Fitting a nanobody to translation initiation factor IF-2 subunit beta

Picture an arginine on a helix, with a phenylalanine, a leucine and a methionine for neighbours and loops on either side. It marks our site on translation initiation factor IF-2 subunit beta from Thermoprotei. None of the binders here has been made or tested, so every structure and outcome is a computed prediction.

Here is the target: MGDKDIFDYNVLLERLYESLPKKRVTETIEIPTLNIAHIGLQTQIRNFKEICDIIRREPRICMRFFLKELAARGTIDDSGIFTIYSRVSAQTLNALFRRFLMTYVRCSTCGSLHTVLIRQGKVWVIKCLACGAESPVKPI

And here is the starting nanobody: DVQLVESGGGLVQPGGSLRLSCAASESITNSYTMAWYRQGPGEQRELVAVIQPFDLTNYADSVKGRFTISRDNAKNMVYLLMSNLRPEDTAVYYCNRQGRSPWGQGTQVTVSS

Structure prediction before any mutation:
Amino acid sequence: MGDKDIFDYNVLLERLYESLPKKRVTETIEIPTLNIAHIGLQTQIRNFKEICDIIRREPRICMRFFLKELAARGTIDDSGIFTIYSRVSAQTLNALFRRFLMTYVRCSTCGSLHTVLIRQGKVWVIKCLACGAESPVKPI
Amino acid sequence: DVQLVESGGGLVQPGGSLRLSCAASESITNSYTMAWYRQGPGEQRELVAVIQPFDLTNYADSVKGRFTISRDNAKNMVYLLMSNLRPEDTAVYYCNRQGRSPWGQGTQVTVSS
């Protein structure tokens, strides 16, 4: 079991929820478009935190994916703006976000975007809130 | 809510192609999940194709590789390109915001020789 907290309150609540009659979340998630601005040689996604919150992902995890794929550096400020220290086209950013959704958000079983990422040490799992499926994913 | 009008159906021979269109009464951005459904005679309505935010797509196994869902946000249109049609694809096809009411009247596709 490693150092995972098998009796973690959130894990126990999730297991109890799964034992109830299945009234899964069936509503679709609506995700705003990326609000992209180019400022000199830098690129900003100005609604980055809002979008990450909608898909239930930590902004730093989302940022790490973008920066790794771009081989770039960047930061997230207190207002939730993600700044990338290179000029990146809107087309590239939209394609990367689409890949992030496919790889780290969308349930591979039912296609729902209503998922959470559970990190237990070095094990990352996508848990689907719509169908209950769990799928391991490679940590970023 | 958004009103949706389906069109483009018709009579086609096996192996043929059709493009169905879905006109929306207001903007359908990449923020929305849109879907095509179909209902054959005496059957329940079934999901055929889905386009989710950022154009993530998914297809029923029976149509995968033959059907393509797409959208044009500038024209408020969703499309279903159907290729290599088979008699079992005969149905009324509906466009919908993933199962939300109301449903349109649909567009009839008939595949027969």

Numbering runs sequentially along each chain, without an antibody scheme. Our arginine is target R98. The binder's CDR2 rests against its helix, while CDR1 and CDR3 meet the target loop from T28 to I31.

We begin with three binder mutations, S31G, Y32H and F54Y. In CDR1, S31 hydrogen-bonds to the backbone of target I31, and Y32 leans on target E30. In CDR2, F54 sits among target I31, L34, F97, R98 and L101. Set against the start, this design comes out ahead in predicted affinity. The pose shifts, G31 keeps the backbone-to-backbone bond, H32 still meets E30, and Y54 hydrogen-bonds to target N94. Binder T33 and N58 also gain hydrogen bonds. Tyrosine plausibly suits a greasy patch with a polar rim, but we cannot divide the credit. All three mutations enter the current lead.

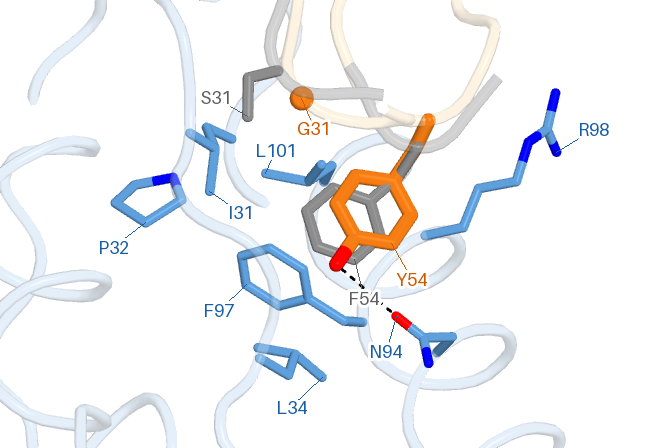
F54Y and S31G are shown near target I31, N94, F97 and R98, with old side chains gray, new ones orange and target residues blue. These views use one predicted model apiece and draw its polar contacts as dashes; the text follows the consensus of the predictions, so the two can differ.

Next come Q52L in CDR2 and Q98G in CDR3. Binder Q52 bonds to the backbone of target G111 and touches L113, while binder Q98 bonds to target E30. In the modelled complex, the pair enhances affinity. The pose shifts again: L52 lies against L113, G98 only grazes target T28, and Y54 trades its bond to N94 for one to the backbone of target L34. Leucine against leucine may repay the lost bonds, or glycine may make room. We keep both.

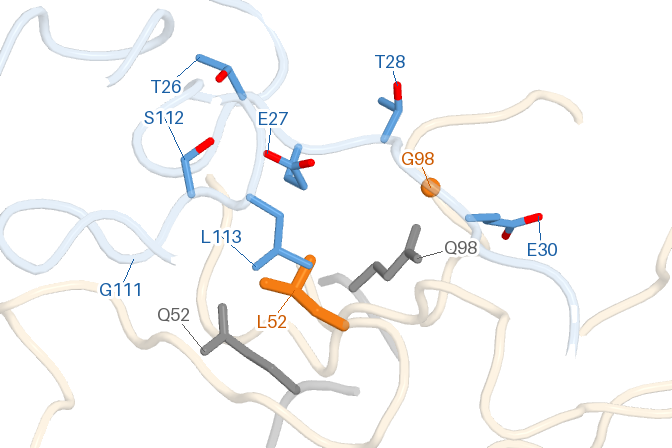
Q52L and Q98G are shown with target T28, E30, G111 and L113.

Now take S101D, at a CDR3 serine with no lasting target contact. After this mutation, the binder is predicted to hold on about as tightly as the current lead. The aspartate finds no partner either, which probably explains it, and the serine stays.

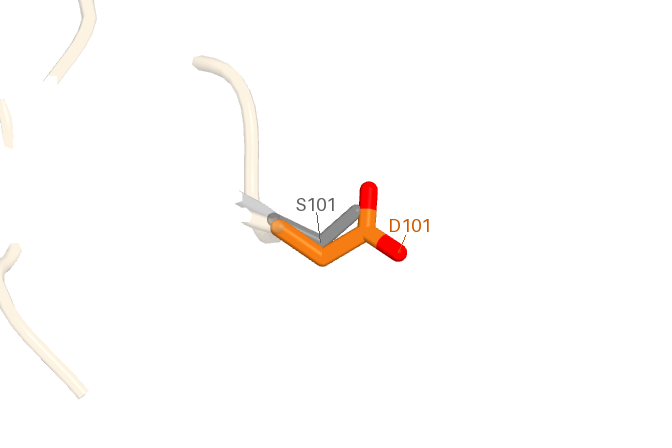
S101D is shown with no target residue near enough to draw.

P53A replaces a CDR2 proline nestled against target I29, E30 and I31. The computed verdict is binding greatly weakened relative to the current lead. Alanine reaches only I31, and binder L56 and N58 lose contacts with target R106. Proline probably both fills this spot and braces the loop, so it remains.

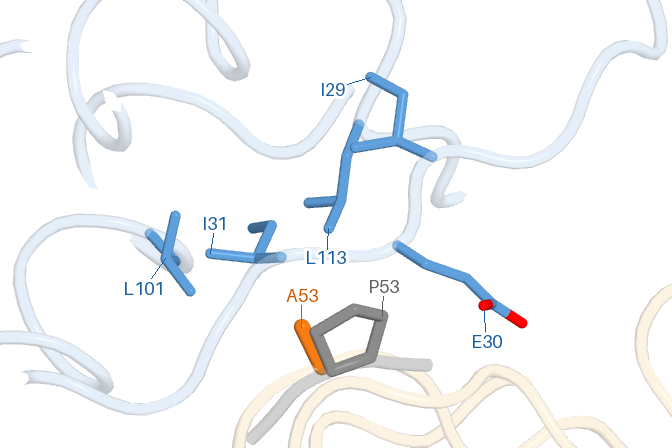
P53A is shown beside target I29, E30 and I31.

Consider G31W with N58W. Binder G31 pairs backbones with target I31, and N58, in CDR2, bonds to target R106 and the G111 backbone. When you put both tryptophans in, predicted affinity falls steeply. No reliable pose emerges, so crowding by the big rings is only a guess.

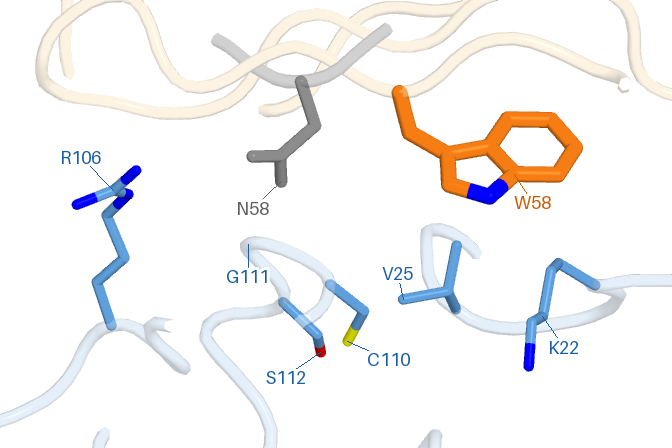
N58W is shown near target R106, C110 and G111.

What about G31S alone, restoring serine where glycine makes that backbone bond? Its predicted affinity comes out behind the current lead's. Serine adds hydrogen bonds to target I31 and T33, yet the binder's own T33 loses its backbone bond to target E30. Extra bonds may not pay if they disturb the neighbouring backbone.

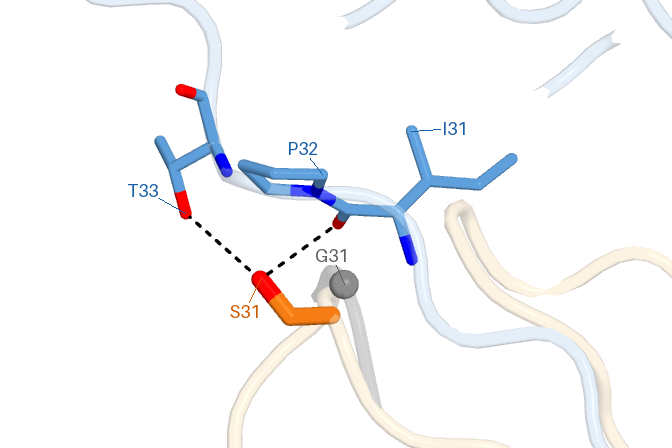
G31S is shown with target I31, P32 and T33.

The next design combines Y54L, D55E and L56F in CDR2. Y54 lies among target I31, F97, R98 and L101, D55 just brushes R98, and L56 covers target L101, M102 and R106. Together, the mutations sharply reduce modelled affinity. There is no trustworthy pose to inspect. Losing the tyrosine's ring and hydroxyl is a plausible cause, but nothing isolates it.

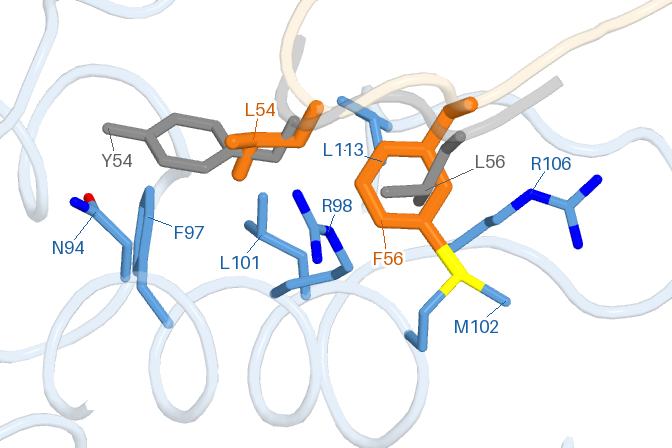
Y54L and L56F are shown with target F97, R98, L101 and M102.

Now try G31A, D55W and L56M, changing the backbone partner of target I31, the aspartate skimming R98, and the leucine on L101, M102 and R106. This binder is expected to hold on far more loosely than the current lead. A31 keeps the backbone bond, and W55 hardly engages R98. M56 exchanges target R106 for L113, and binder P53 slips off target I29. Poorer packing may contribute, though these modest changes don't fully explain so large a drop.

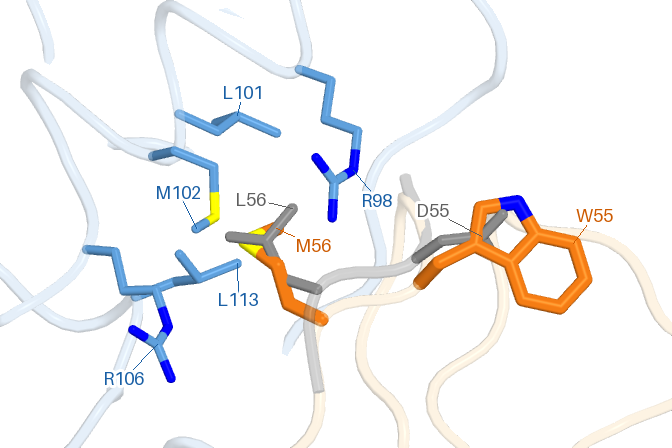
L56M and D55W are shown with target R98, M102, R106 and L113.

Here are G31S, L52M and G99R together. G31 bonds to target I31, L52 touches target L113, and G99, in CDR3, has no regular partner. The prediction is weaker binding than the current lead's. M52 still meets L113 and R99 finds nothing to hold, while binder H32 and T33 lose contacts with target E30, and N58 loses its bond to R106. Serine is a reasonable suspect, since it was unfavorable alone.

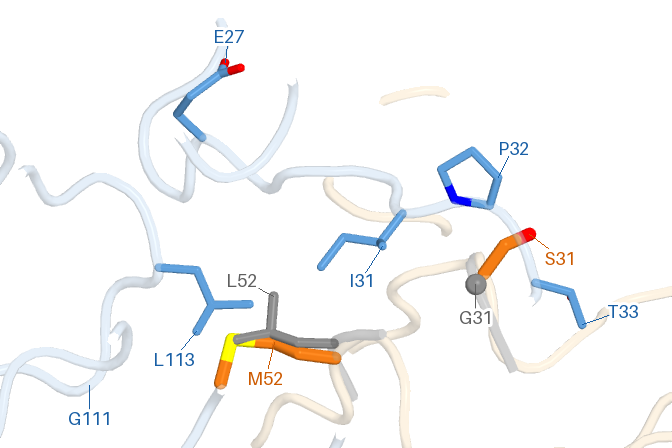
G31S and L52M are shown near target I31, P32 and L113.

We move to G31L, Y54D and L56S, at the glycine paired with target I31 and the two residues covering the helix around L101. Put these in, and computed affinity plunges. No dependable pose results. Presumably small polar groups cover this hydrophobic surface poorly, and leucine may crowd the loop.

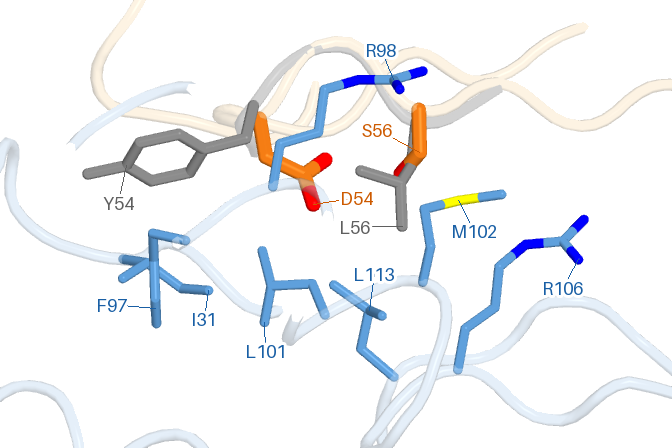
Y54D and L56S are laid onto the earlier design's pose, beside target F97, R98, L101 and M102.

Now take L56F by itself, where leucine touches target L101, M102 and R106. Against the current lead, its predicted affinity comes out ahead. Phenylalanine keeps those partners and adds R98, while binder Y54 regains its bond to target N94 and gives up I31 and L34. The broad ring probably suits the methionine and the arginines' long carbon chains. We carry it forward, and notice that its earlier companions, Y54L and D55E, masked a useful mutation.

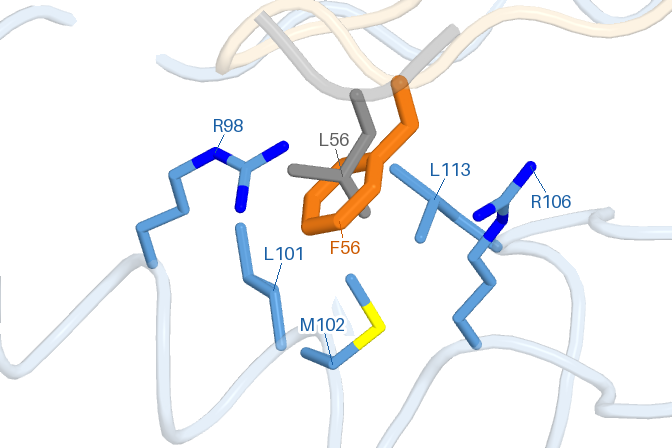
L56F is shown among target R98, L101, M102 and R106.

Next are T33S and G99R. Binder T33, in CDR1, bonds to the backbone of target I29 and, through its own backbone, to E30. G99 now just skims target T26. In the complex, this pair is predicted to enhance affinity. S33 keeps those bonds and settles against target T28. R99 forms a salt bridge with target E27, despite lying against the like-charged R24. Binder L47, in the framework, picks up E27, while L52 leaves it for T28, and binder R100 bonds to T28 too. Since R99 found no partner earlier, its value may depend on its surroundings. Both mutations join the current lead.

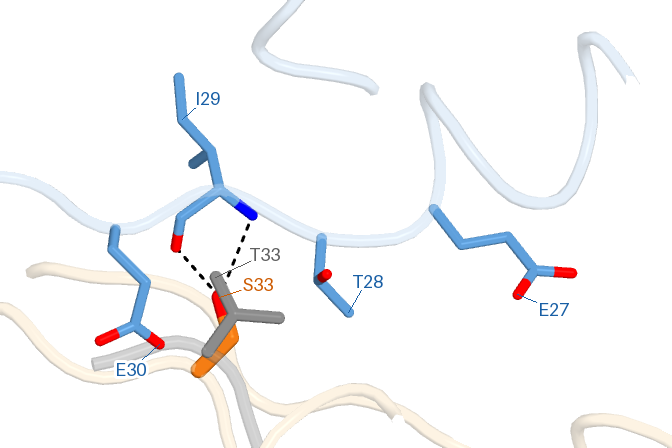
T33S is shown with target E27, T28, I29 and E30.

Consider S33E, P53L and R99K. S33 lies along target T28 to E30, P53 touches target I29 and I31, and R99 pairs with E27. Afterwards, the binder's predicted grip is far looser than the current lead's. No convincing pose is found. Glutamate could be repelled by this acidic loop, and replacing the proline was costly before.

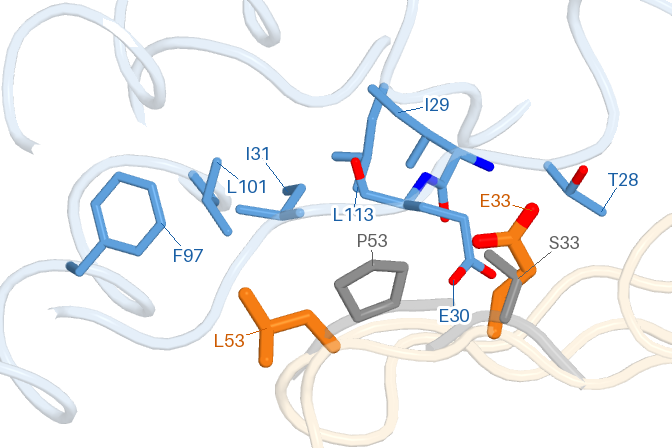
S33E and P53L are laid onto the earlier design's pose, near target T28, I29, E30 and I31.

Another design brings P53K, F56M and G98Y. The proline rests on target I29 and I31, the phenylalanine covers the helix, and the glycine scarcely reaches target T28. The computed call is much weaker binding. With the pose uncertain, we can only suppose that a charge among isoleucines, a lost ring or added bulk does harm.

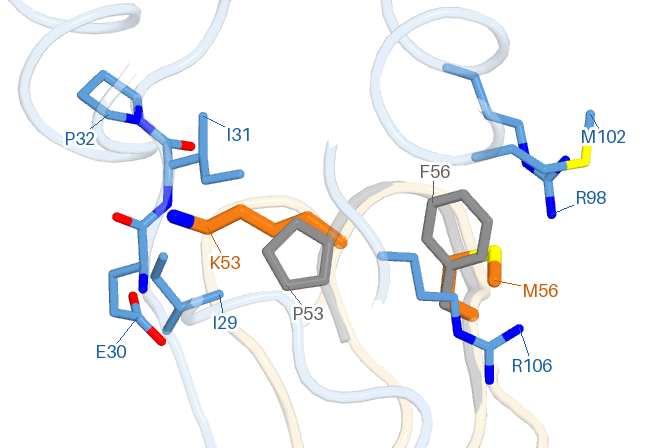
F56M and P53K are laid onto the earlier design's pose, with target I29, I31, R98 and M102.

L52Q and F56L restore two starting residues. L52 currently touches target T28 and L113, and F56 spans R98, L101, M102 and R106. When you revert both, predicted affinity falls a long way. Q52 recovers its bond to the target G111 backbone, but L56 misses R106, binder N58 loses its bond there, and P53 loses target I29. This suggests that nonpolar coverage matters more than the recovered bond.

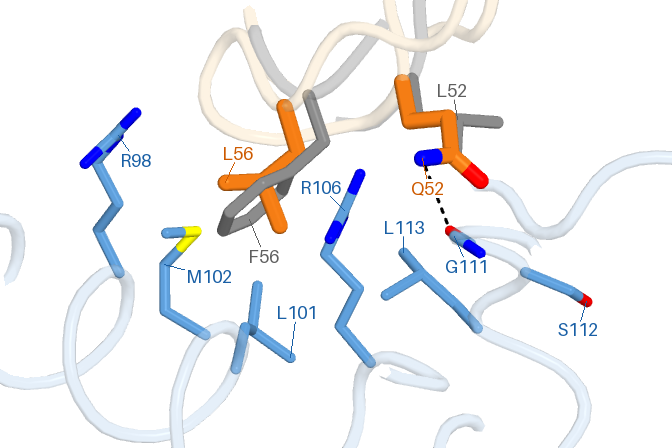
F56L and L52Q are shown with target R98, R106, G111 and L113.

Now look at R99N and R100H in CDR3. R99 forms its salt bridge with target E27, while R100 forms one with E30 and bonds to T28. In predicted affinity, this design trails the current lead. Neither replacement keeps a stable contact, and binder S33 and L52 lose contacts with E30 and T28 respectively. Removing positive charge opposite the glutamates is the likely cause.

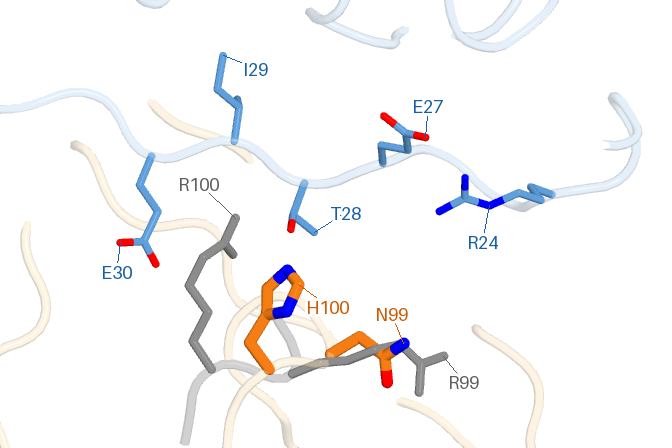
R100H and R99N are shown near target R24, E27, T28 and E30.

The best design overall therefore carries S31G, Y32H, T33S, Q52L, F54Y, L56F, Q98G and G99R. It is predicted to bind far better than the start, and its interface is modelled with confidence.

Here is its sequence: DVQLVESGGGLVQPGGSLRLSCAASESITNGHSMAWYRQGPGEQRELVAVILPYDFTNYADSVKGRFTISRDNAKNMVYLLMSNLRPEDTAVYYCNRGRRSPWGQGTQVTVSS

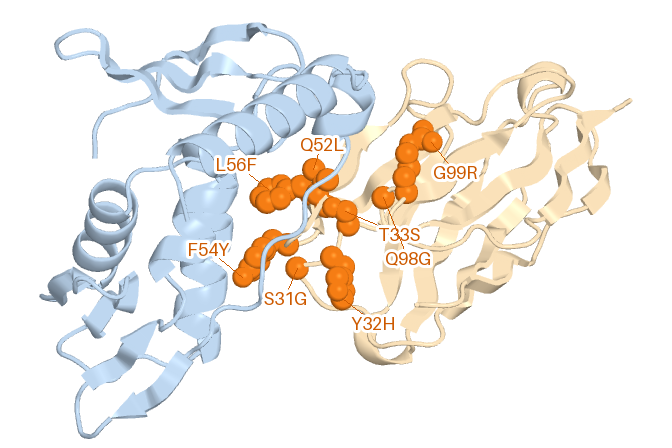
The whole final complex is shown with the target pale blue, the binder pale orange and side chains that differ from the start as orange spheres.

So what does this target want? On the helix around its R98, the predictions favor aromatic rings: tyrosine at binder position 54, within reach of target N94, and phenylalanine at 56. They favor proline at binder position 53 and leucine at 52 for nonpolar packing, with N58 retained to bond to target R106 and G111.

Along the target's E27 to I31 loop, they favor small binder residues, G31 and S33, that allow backbone hydrogen bonds, and arginines at binder positions 99 and 100, which join the unchanged R97 opposite the glutamates. They disfavor replacing the proline, enlarging the glycine at 31, giving up the rings or removing that positive charge. Only the preferences for G31, P53 and F56 rest on single mutations, so treat the others as inferences from mutations made together.